# Designing a minibinder against SixA

The binder covers a mixed surface of loops and helices on SixA, a phosphohistidine phosphatase from Legionellales, where nonpolar side chains lie among charged ones. All structures and binding effects described here are computed, not measured.

Target sequence: MKLYCMRHCEALSSQEDPERALSAHGRQDADTMANFLKSKQAIIGHVLHSSKLRTKQTADIIALALPIEKITECDTLLSENMDVMPLVDMIQTWDSDTLLVGHMPFIPRLIATLCQIDAYVVIEQFSTGTLACLVQSDEGSWQLNWVQSPEDLQQV

Starting minibinder, 87 residues: QFDVENLTDDKIDELYDELERNGYISPFRELVKGLGDEELRAEFKRILKSMPPSEAKKFIKRLMYKALHERGKITEDEFQELMAEIQ

Predicted structure:
Amino acid sequence: MKLYCMRHCEALSSQEDPERALSAHGRQDADTMANFLKSKQAIIGHVLHSSKLRTKQTADIIALALPIEKITECDTLLSENMDVMPLVDMIQTWDSDTLLVGHMPFIPRLIATLCQIDAYVVIEQFSTGTLACLVQSDEGSWQLNWVQSPEDLQQV
Amino acid sequence: QFDVENLTDDKIDELYDELERNGYISPFRELVKGLGDEELRAEFKRILKSMPPSEAKKFIKRLMYKALHERGKITEDEFQELMAEIQ
Repeated sequence: MKLYCMRHCEALSSQEDPERALSAHGRQDADTMANFLKSKQAIIGHVLHSSKLRTKQTADIIALALPIEKITECDTLLSENMDVMPLVDMIQTWDSDTLLVGHMPFIPRLIATLCQIDAYVVIEQFSTGTLACLVQSDEGSWQLNWVQSPEDLQQV
Repeated sequence: QFDVENLTDDKIDELYDELERNGYISPFRELVKGLGDEELRAEFKRILKSMPPSEAKKFIKRLMYKALHERGKITEDEFQELMAEIQ
């Protein structure tokens, strides 16, 4: 089973927009990452995002590029929760490949916990719009398969 | 994860080492200025032992968020949102 973990794309500042919608650059990055997932032939049955507009907009752009069955709001993805274990426990019940669109530092901490690696290493890679793919073994352990930022795609 | 329940000396040492490895100690070093590494750890232990687990958790969250902000990993808007939720 695969789990895709994504930090929402660039949002406007609160001074520019109190709702902090995605910036024009953030929308472009979301399209870039959607096309990247399509090129990987990713099969994603479910997308979860937080209650924040910027995660919903990122998720919606991804969902336009892929045959998504369901998009759900999940407040467990909000960054104020230091404890990732409630979401780790929920993940154990899932039967389809899922995309999570969330925030710094929660998303890197979730990846680090699932893959049993140093959170510092993951945080260093997780600019806005960065997407990680995690793969679960037959024994139920998770491995970090790849990490991709929109910036690195534009340079190659 | 940062576990602040049942803070023995050994548990606090493990927590300090984890925070230092993750780069989260720098705001505490700035808070208590002028301490060497051994003294800084001792002051961290003293402060954590003086507070209940709920306050210890908040203290660790503040260190983490300040460190992430200083390192440019979160924006000012993200920092303000995170700090407001600690309340």

Each design mutates the best design so far and is compared with it. Mutations are always in the binder, and the contact partners named belong to the target.

## Lys61→Gln and Glu78→Arg

Lys61, in helix 4, rests on Met82 and hydrogen-bonds to the backbone of Glu80. Glu78, in helix 5, forms a salt bridge with Arg7. What do these mutations do?

Prediction: The design ranks far worse, with no reliable binding pose. Arg78 may repel the target's Arg7, though Gln61 could also contribute.

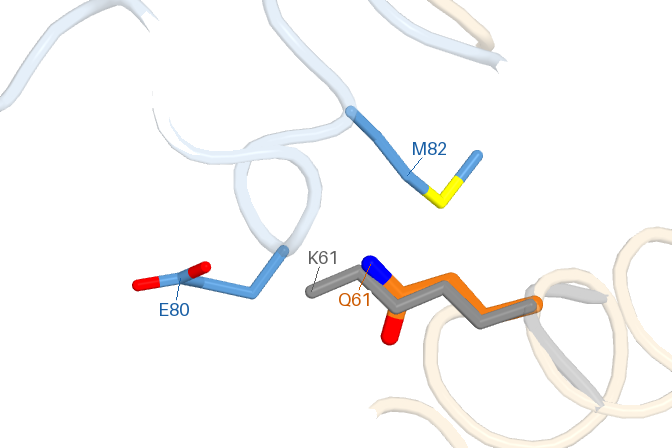
Lys61→Gln, overlaid on the earlier pose near Glu80 and Met82, with the old side chain gray, the new one orange and target residues blue. Dashes in these pictures mark polar contacts in a single prediction; some don't hold up in repeat predictions, and the text doesn't count them.

## Arg21→Val and Glu85→Arg

Arg21, in helix 1, pairs with Asp118, while Glu85, in helix 5, lies against the like-charged Glu80. How does this trade of charges fare?

Prediction: Binding is far weaker, and the model cannot place the binder with confidence. Losing the salt bridge or adding a bulky arginine could be responsible.

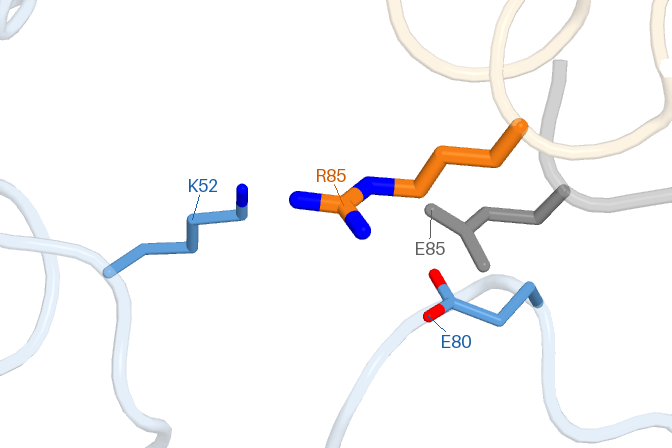
Glu85→Arg near the target's Lys52 and Glu80.

## Leu19→Met and Tyr24→Phe

Leu19, in helix 1, has no lasting target contact, and Tyr24, in helix 2, only grazes Ile123. Do these mutations matter?

Prediction: They are expected to help, and both are kept. Phe24 packs against Pro105, Arg109 and Ile123, while Met19 makes no steady contact. Removing the hydroxyl may suit this largely nonpolar patch, although the pair is not tested separately.

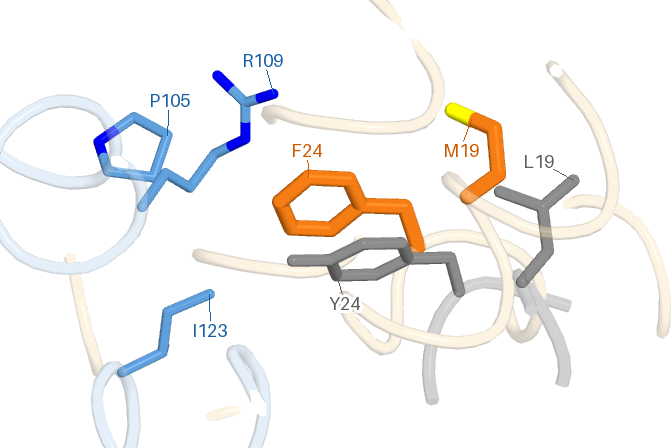
Tyr24→Phe and Leu19→Met, with the target's Pro105, Arg109 and Ile123.

## Lys61→Leu and Leu82→Asn

Lys61 still rests on the target's Met82, and the binder's Leu82, in helix 5, brushes Ser79. What if one turns nonpolar and the other polar?

Prediction: This design ranks far worse and lacks a dependable pose. Leucine may fit poorly at 61, or asparagine, a weak helix former, may unsettle helix 5.

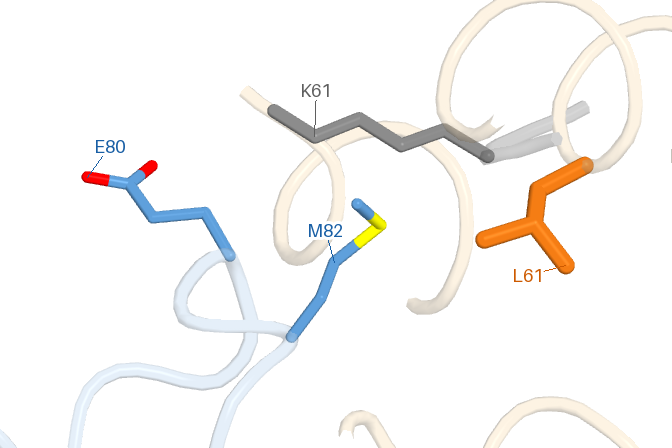
Lys61→Leu, overlaid on the earlier pose near the target's Glu80 and Met82.

## Lys61→Phe

What happens when an aromatic ring replaces the lysine lying on Met82?

Prediction: Binding is stronger, and Phe61 is carried forward. It keeps the Met82 contact and adds Arg109, while the binder's Tyr65 and Leu82 gain contact with Pro105. A flat ring plausibly suits both methionine and arginine, and this single mutation earns the credit.

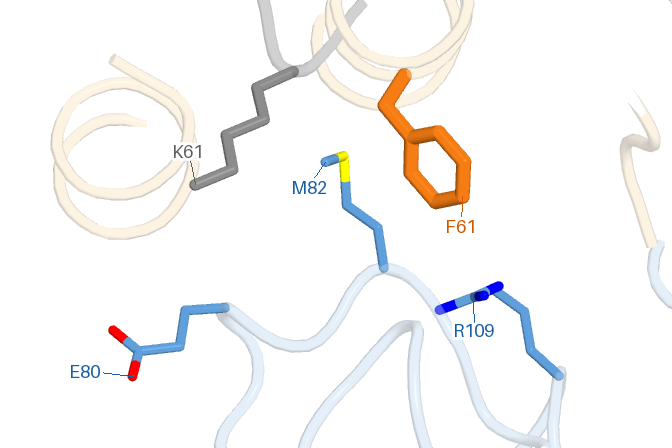
Lys61→Phe beside the target's Glu80, Met82 and Arg109.

## Glu85→Ala and Ile86→Val

In helix 5, Glu85 sits against Glu80 and Ile86 touches Met82. What do smaller side chains do here?

Prediction: The pair is expected to enhance affinity and is retained. Both contacts survive, though salt bridges to Glu124 and Lys52 disappear elsewhere. Relief of repulsion from Glu80 is a likely reason, but Val86 may contribute.

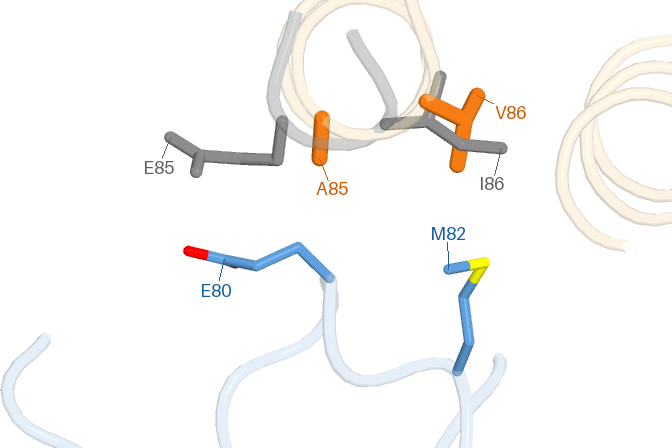
Glu85→Ala and Ile86→Val with the target's Glu80 and Met82.

## Lys57→Gln, Tyr65→Lys, Lys73→His and Glu81→Arg

In helix 4, Lys57 touches Met82 and Tyr65 touches Pro105. The loop residue Lys73 contacts Ile123, pairs with Glu124 and hydrogen-bonds to Arg7 through its backbone. Glu81, in helix 5, pairs with Arg54. How do the four mutations fare?

Prediction: Binding is greatly reduced, with no convincing pose. Positive charges beside the target's nonpolar Pro105 and basic Arg54 are both suspects.

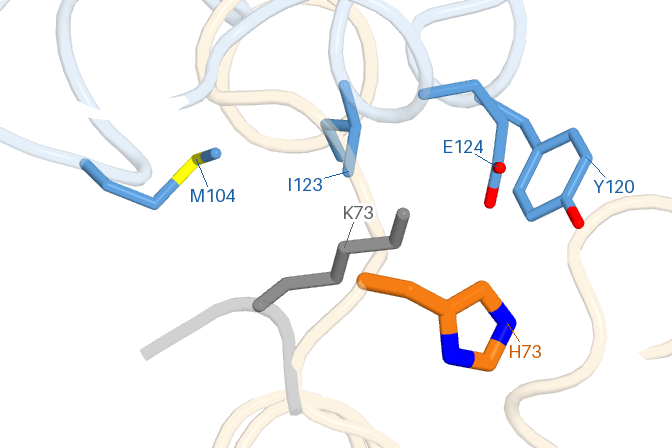
Lys73→His, overlaid on the earlier pose near the target's Met104, Tyr120, Ile123 and Glu124.

## Phe61→Tyr, Tyr65→Ile, Arg71→Pro and Asp77→Ser

Along helix 4, Phe61 touches Met82 and Arg109, Tyr65 touches Pro105, and Arg71 touches Tyr120. Asp77, in helix 5, hydrogen-bonds to Ser14 and pairs with Arg20. What follows from changing them all?

Prediction: The design ranks worse. Tyr61 gains a hydrogen bond to the Ser79 backbone but loses Arg109, Ile65 and Pro71 lose their contacts, and Ser77 forfeits the salt bridge. Proline may also distort helix 4.

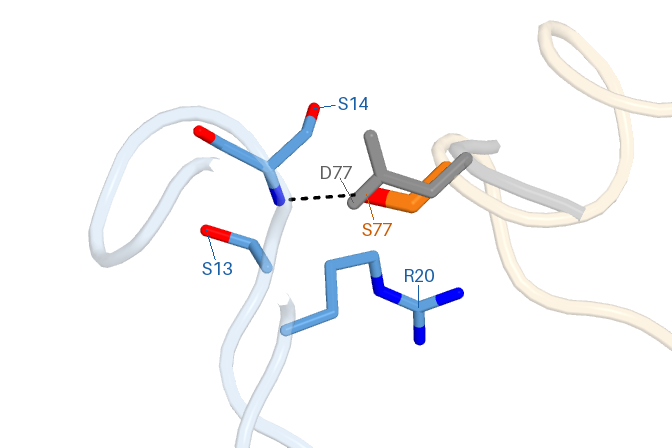
Asp77→Ser beside the target's Ser13, Ser14 and Arg20.

## Gln1→Met, Phe61→Tyr and Phe79→Tyr

The terminal Gln1 skims Arg109 and Thr113, Phe61 lies on Met82 and Arg109, and Phe79, in helix 5, has no steady partner. What is the effect?

Prediction: The mutations are expected to hurt. Met1 reaches Ala119, Tyr61 adds hydrogen bonds to Arg109 and the Met82 backbone, and Tyr79 gains nothing. These contacts do not explain the decline.

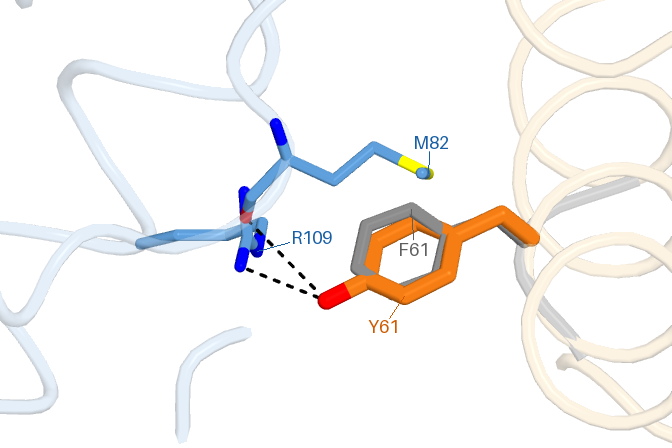
Phe61→Tyr with the target's Met82 and Arg109.

## Glu18→Arg, Asn22→Ser, Lys73→Leu and Glu81→Asp

In helix 1, Glu18 has no steady partner, while Asn22 touches Tyr120 and hydrogen-bonds to the backbone there and at Ala119. Lys73 pairs with Glu124, and Glu81 with Arg54. How does this set compare?

Prediction: Binding is improved, and all four stay. Arg18 meets Asp118, Ser22 still touches Tyr120, and Leu73 keeps the backbone bond to Arg7 and contact with Glu124. Both salt bridges and the Asn22 hydrogen bonds vanish, as does the Arg21 pairing with Asp118. Positive charge near that aspartate and new packing by the binder's Phe2 on Arg109 and Tyr120 may compensate.

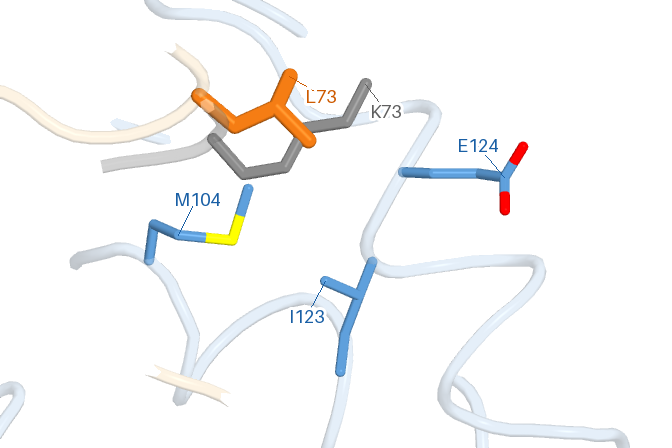
Lys73→Leu near the target's Met104, Ile123 and Glu124.

## His69→Lys

His69, in helix 4, has no lasting target contact. Does lysine make a difference?

Prediction: Binding is essentially unchanged, so His69 stays. Lys69 finds no partner either, which probably explains the indifference.

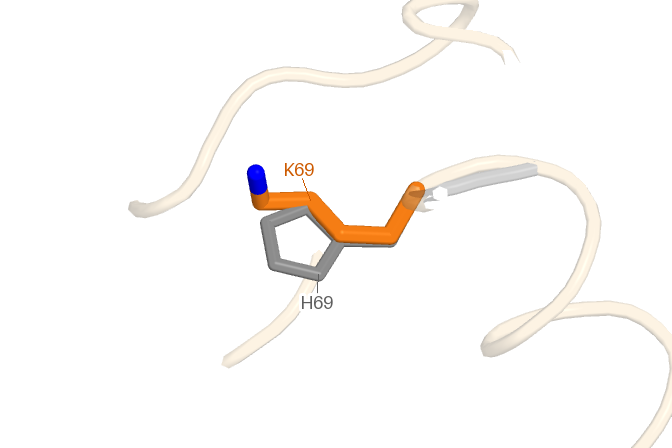
His69→Lys, with no target residue close enough to draw.

## Arg18→Glu, Met19→Phe, Phe24→Glu and Met64→Phe

Arg18 touches Asp118, Met19 now touches Tyr120, Phe24 contacts Tyr120 and Ile123, and Met64, in helix 4, lies on Pro105. What do two acids and two new rings do?

Prediction: They are expected to reduce affinity sharply, and no trustworthy pose emerges. Glu24 would put charge against a nonpolar patch, and the rings may crowd it.

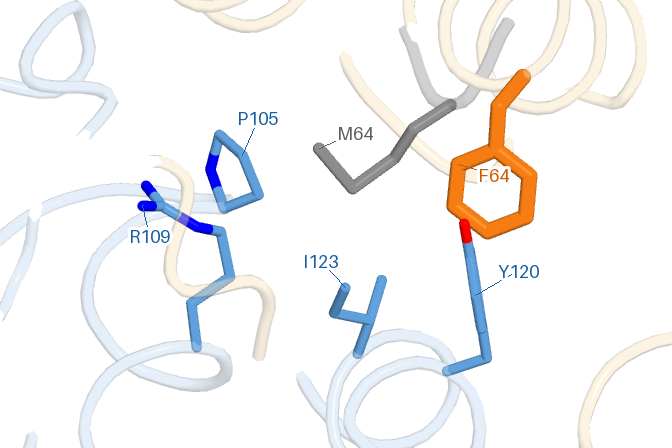
Met64→Phe, overlaid on the earlier pose near the target's Pro105, Arg109, Tyr120 and Ile123.

## Arg18→Lys, Ser22→Asn and Glu78→Ala

Arg18 touches Asp118, Ser22 touches Tyr120, and Glu78 pairs with Arg7. Where do these mutations lead?

Prediction: The design ranks far worse, and its pose is uncertain. Lys18 keeps its charge and Asn22 was tolerated earlier, so suspicion falls on the lost Arg7 salt bridge.

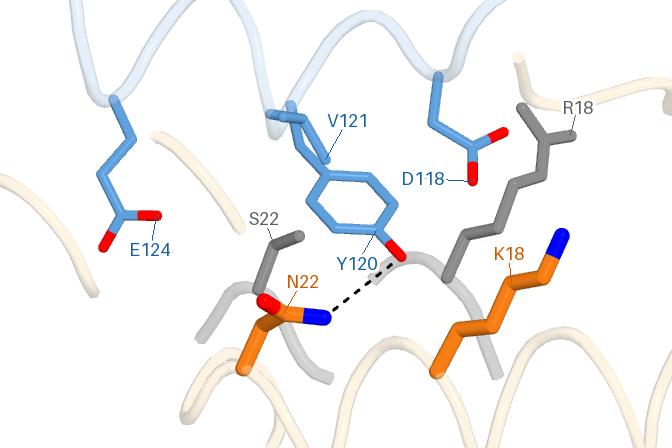
Ser22→Asn and Arg18→Lys near the target's Asp118, Tyr120, Val121 and Glu124.

## Leu68→Met, Arg71→Lys and Ala84→Glu

In helix 4, Leu68 contacts Met104 and Ile123, and Arg71 currently pairs with Glu124. Ala84, in helix 5, has no steady partner. How does this trio fare?

Prediction: It ranks better and is adopted. Met68 adds Pro105 to its contacts, Lys71 preserves the salt bridge, and Glu84 stays unpaired. Flexible methionine may follow the nonpolar surface more closely, though its effect is not isolated.

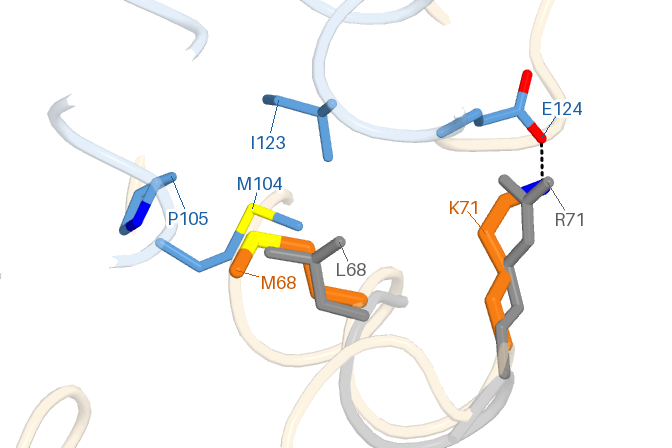
Leu68→Met and Arg71→Lys with the target's Met104, Pro105, Ile123 and Glu124.

## Leu15→Gly, Ile60→Met and Met68→Phe

Leu15, in helix 1, rests on Tyr120, which Ile60, in helix 4, only brushes. Met68 spans Met104, Pro105 and Ile123. What happens when all three change?

Prediction: Binding is much weaker. Gly15 and Met60 make no steady contact, and Phe68 trades Met104 for Tyr120. The binder's Gln1 and Phe2 also lose contacts, perhaps because glycine loosens helix 1.

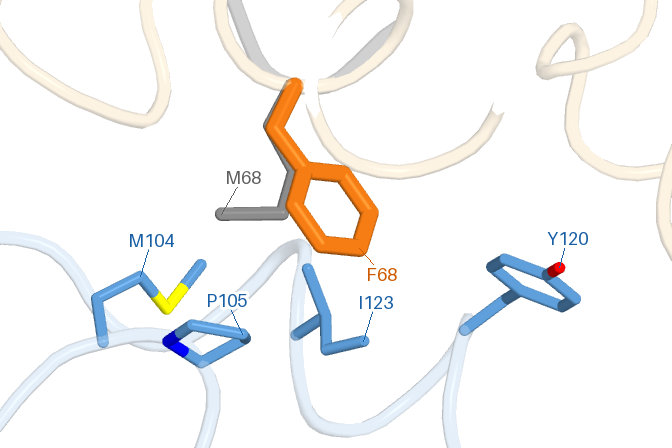
Met68→Phe among the target's Met104, Pro105, Tyr120 and Ile123.

## What the target asks of a binder

The best design is the one that introduces Leu68→Met, Arg71→Lys and Ala84→Glu. It ranks far better than the start, with a confidently modelled interface.

Final sequence: QFDVENLTDDKIDELYDRMERSGFISPFRELVKGLGDEELRAEFKRILKSMPPSEAKKFIFRLMYKAMHEKGLITEDEFQDLMEAVQ

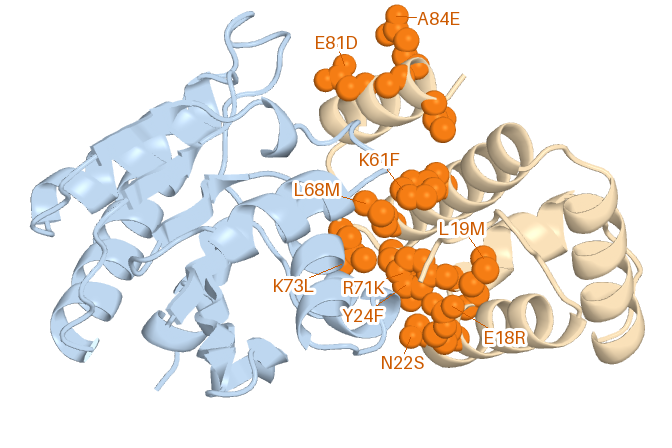
The final complex, with the target pale blue, the binder pale orange and side chains that differ from the start as orange spheres.

The predictions favor nonpolar coverage of the target's Met104, Pro105, Tyr120 and Ile123, supplied by the binder's Leu15, Met19, Phe24, Met64, Tyr65 and Met68. The clearest single preference is Phe61 against the target's Met82 and Arg109.

Around this patch, they favor complementary charges: binder Asp77 and Glu78 facing Arg20 and Arg7, binder Arg18 and Arg21 near Asp118, and binder Lys71 facing Glu124. Small, neutral Ala85 appears to suit the target's Glu80.

The predictions argue against removing the acid at binder position 78, adding charge at 24 or 65, using tyrosine at 61, or putting glycine or proline into the contacting helices. These warnings come from combined mutations, so each remains an inference.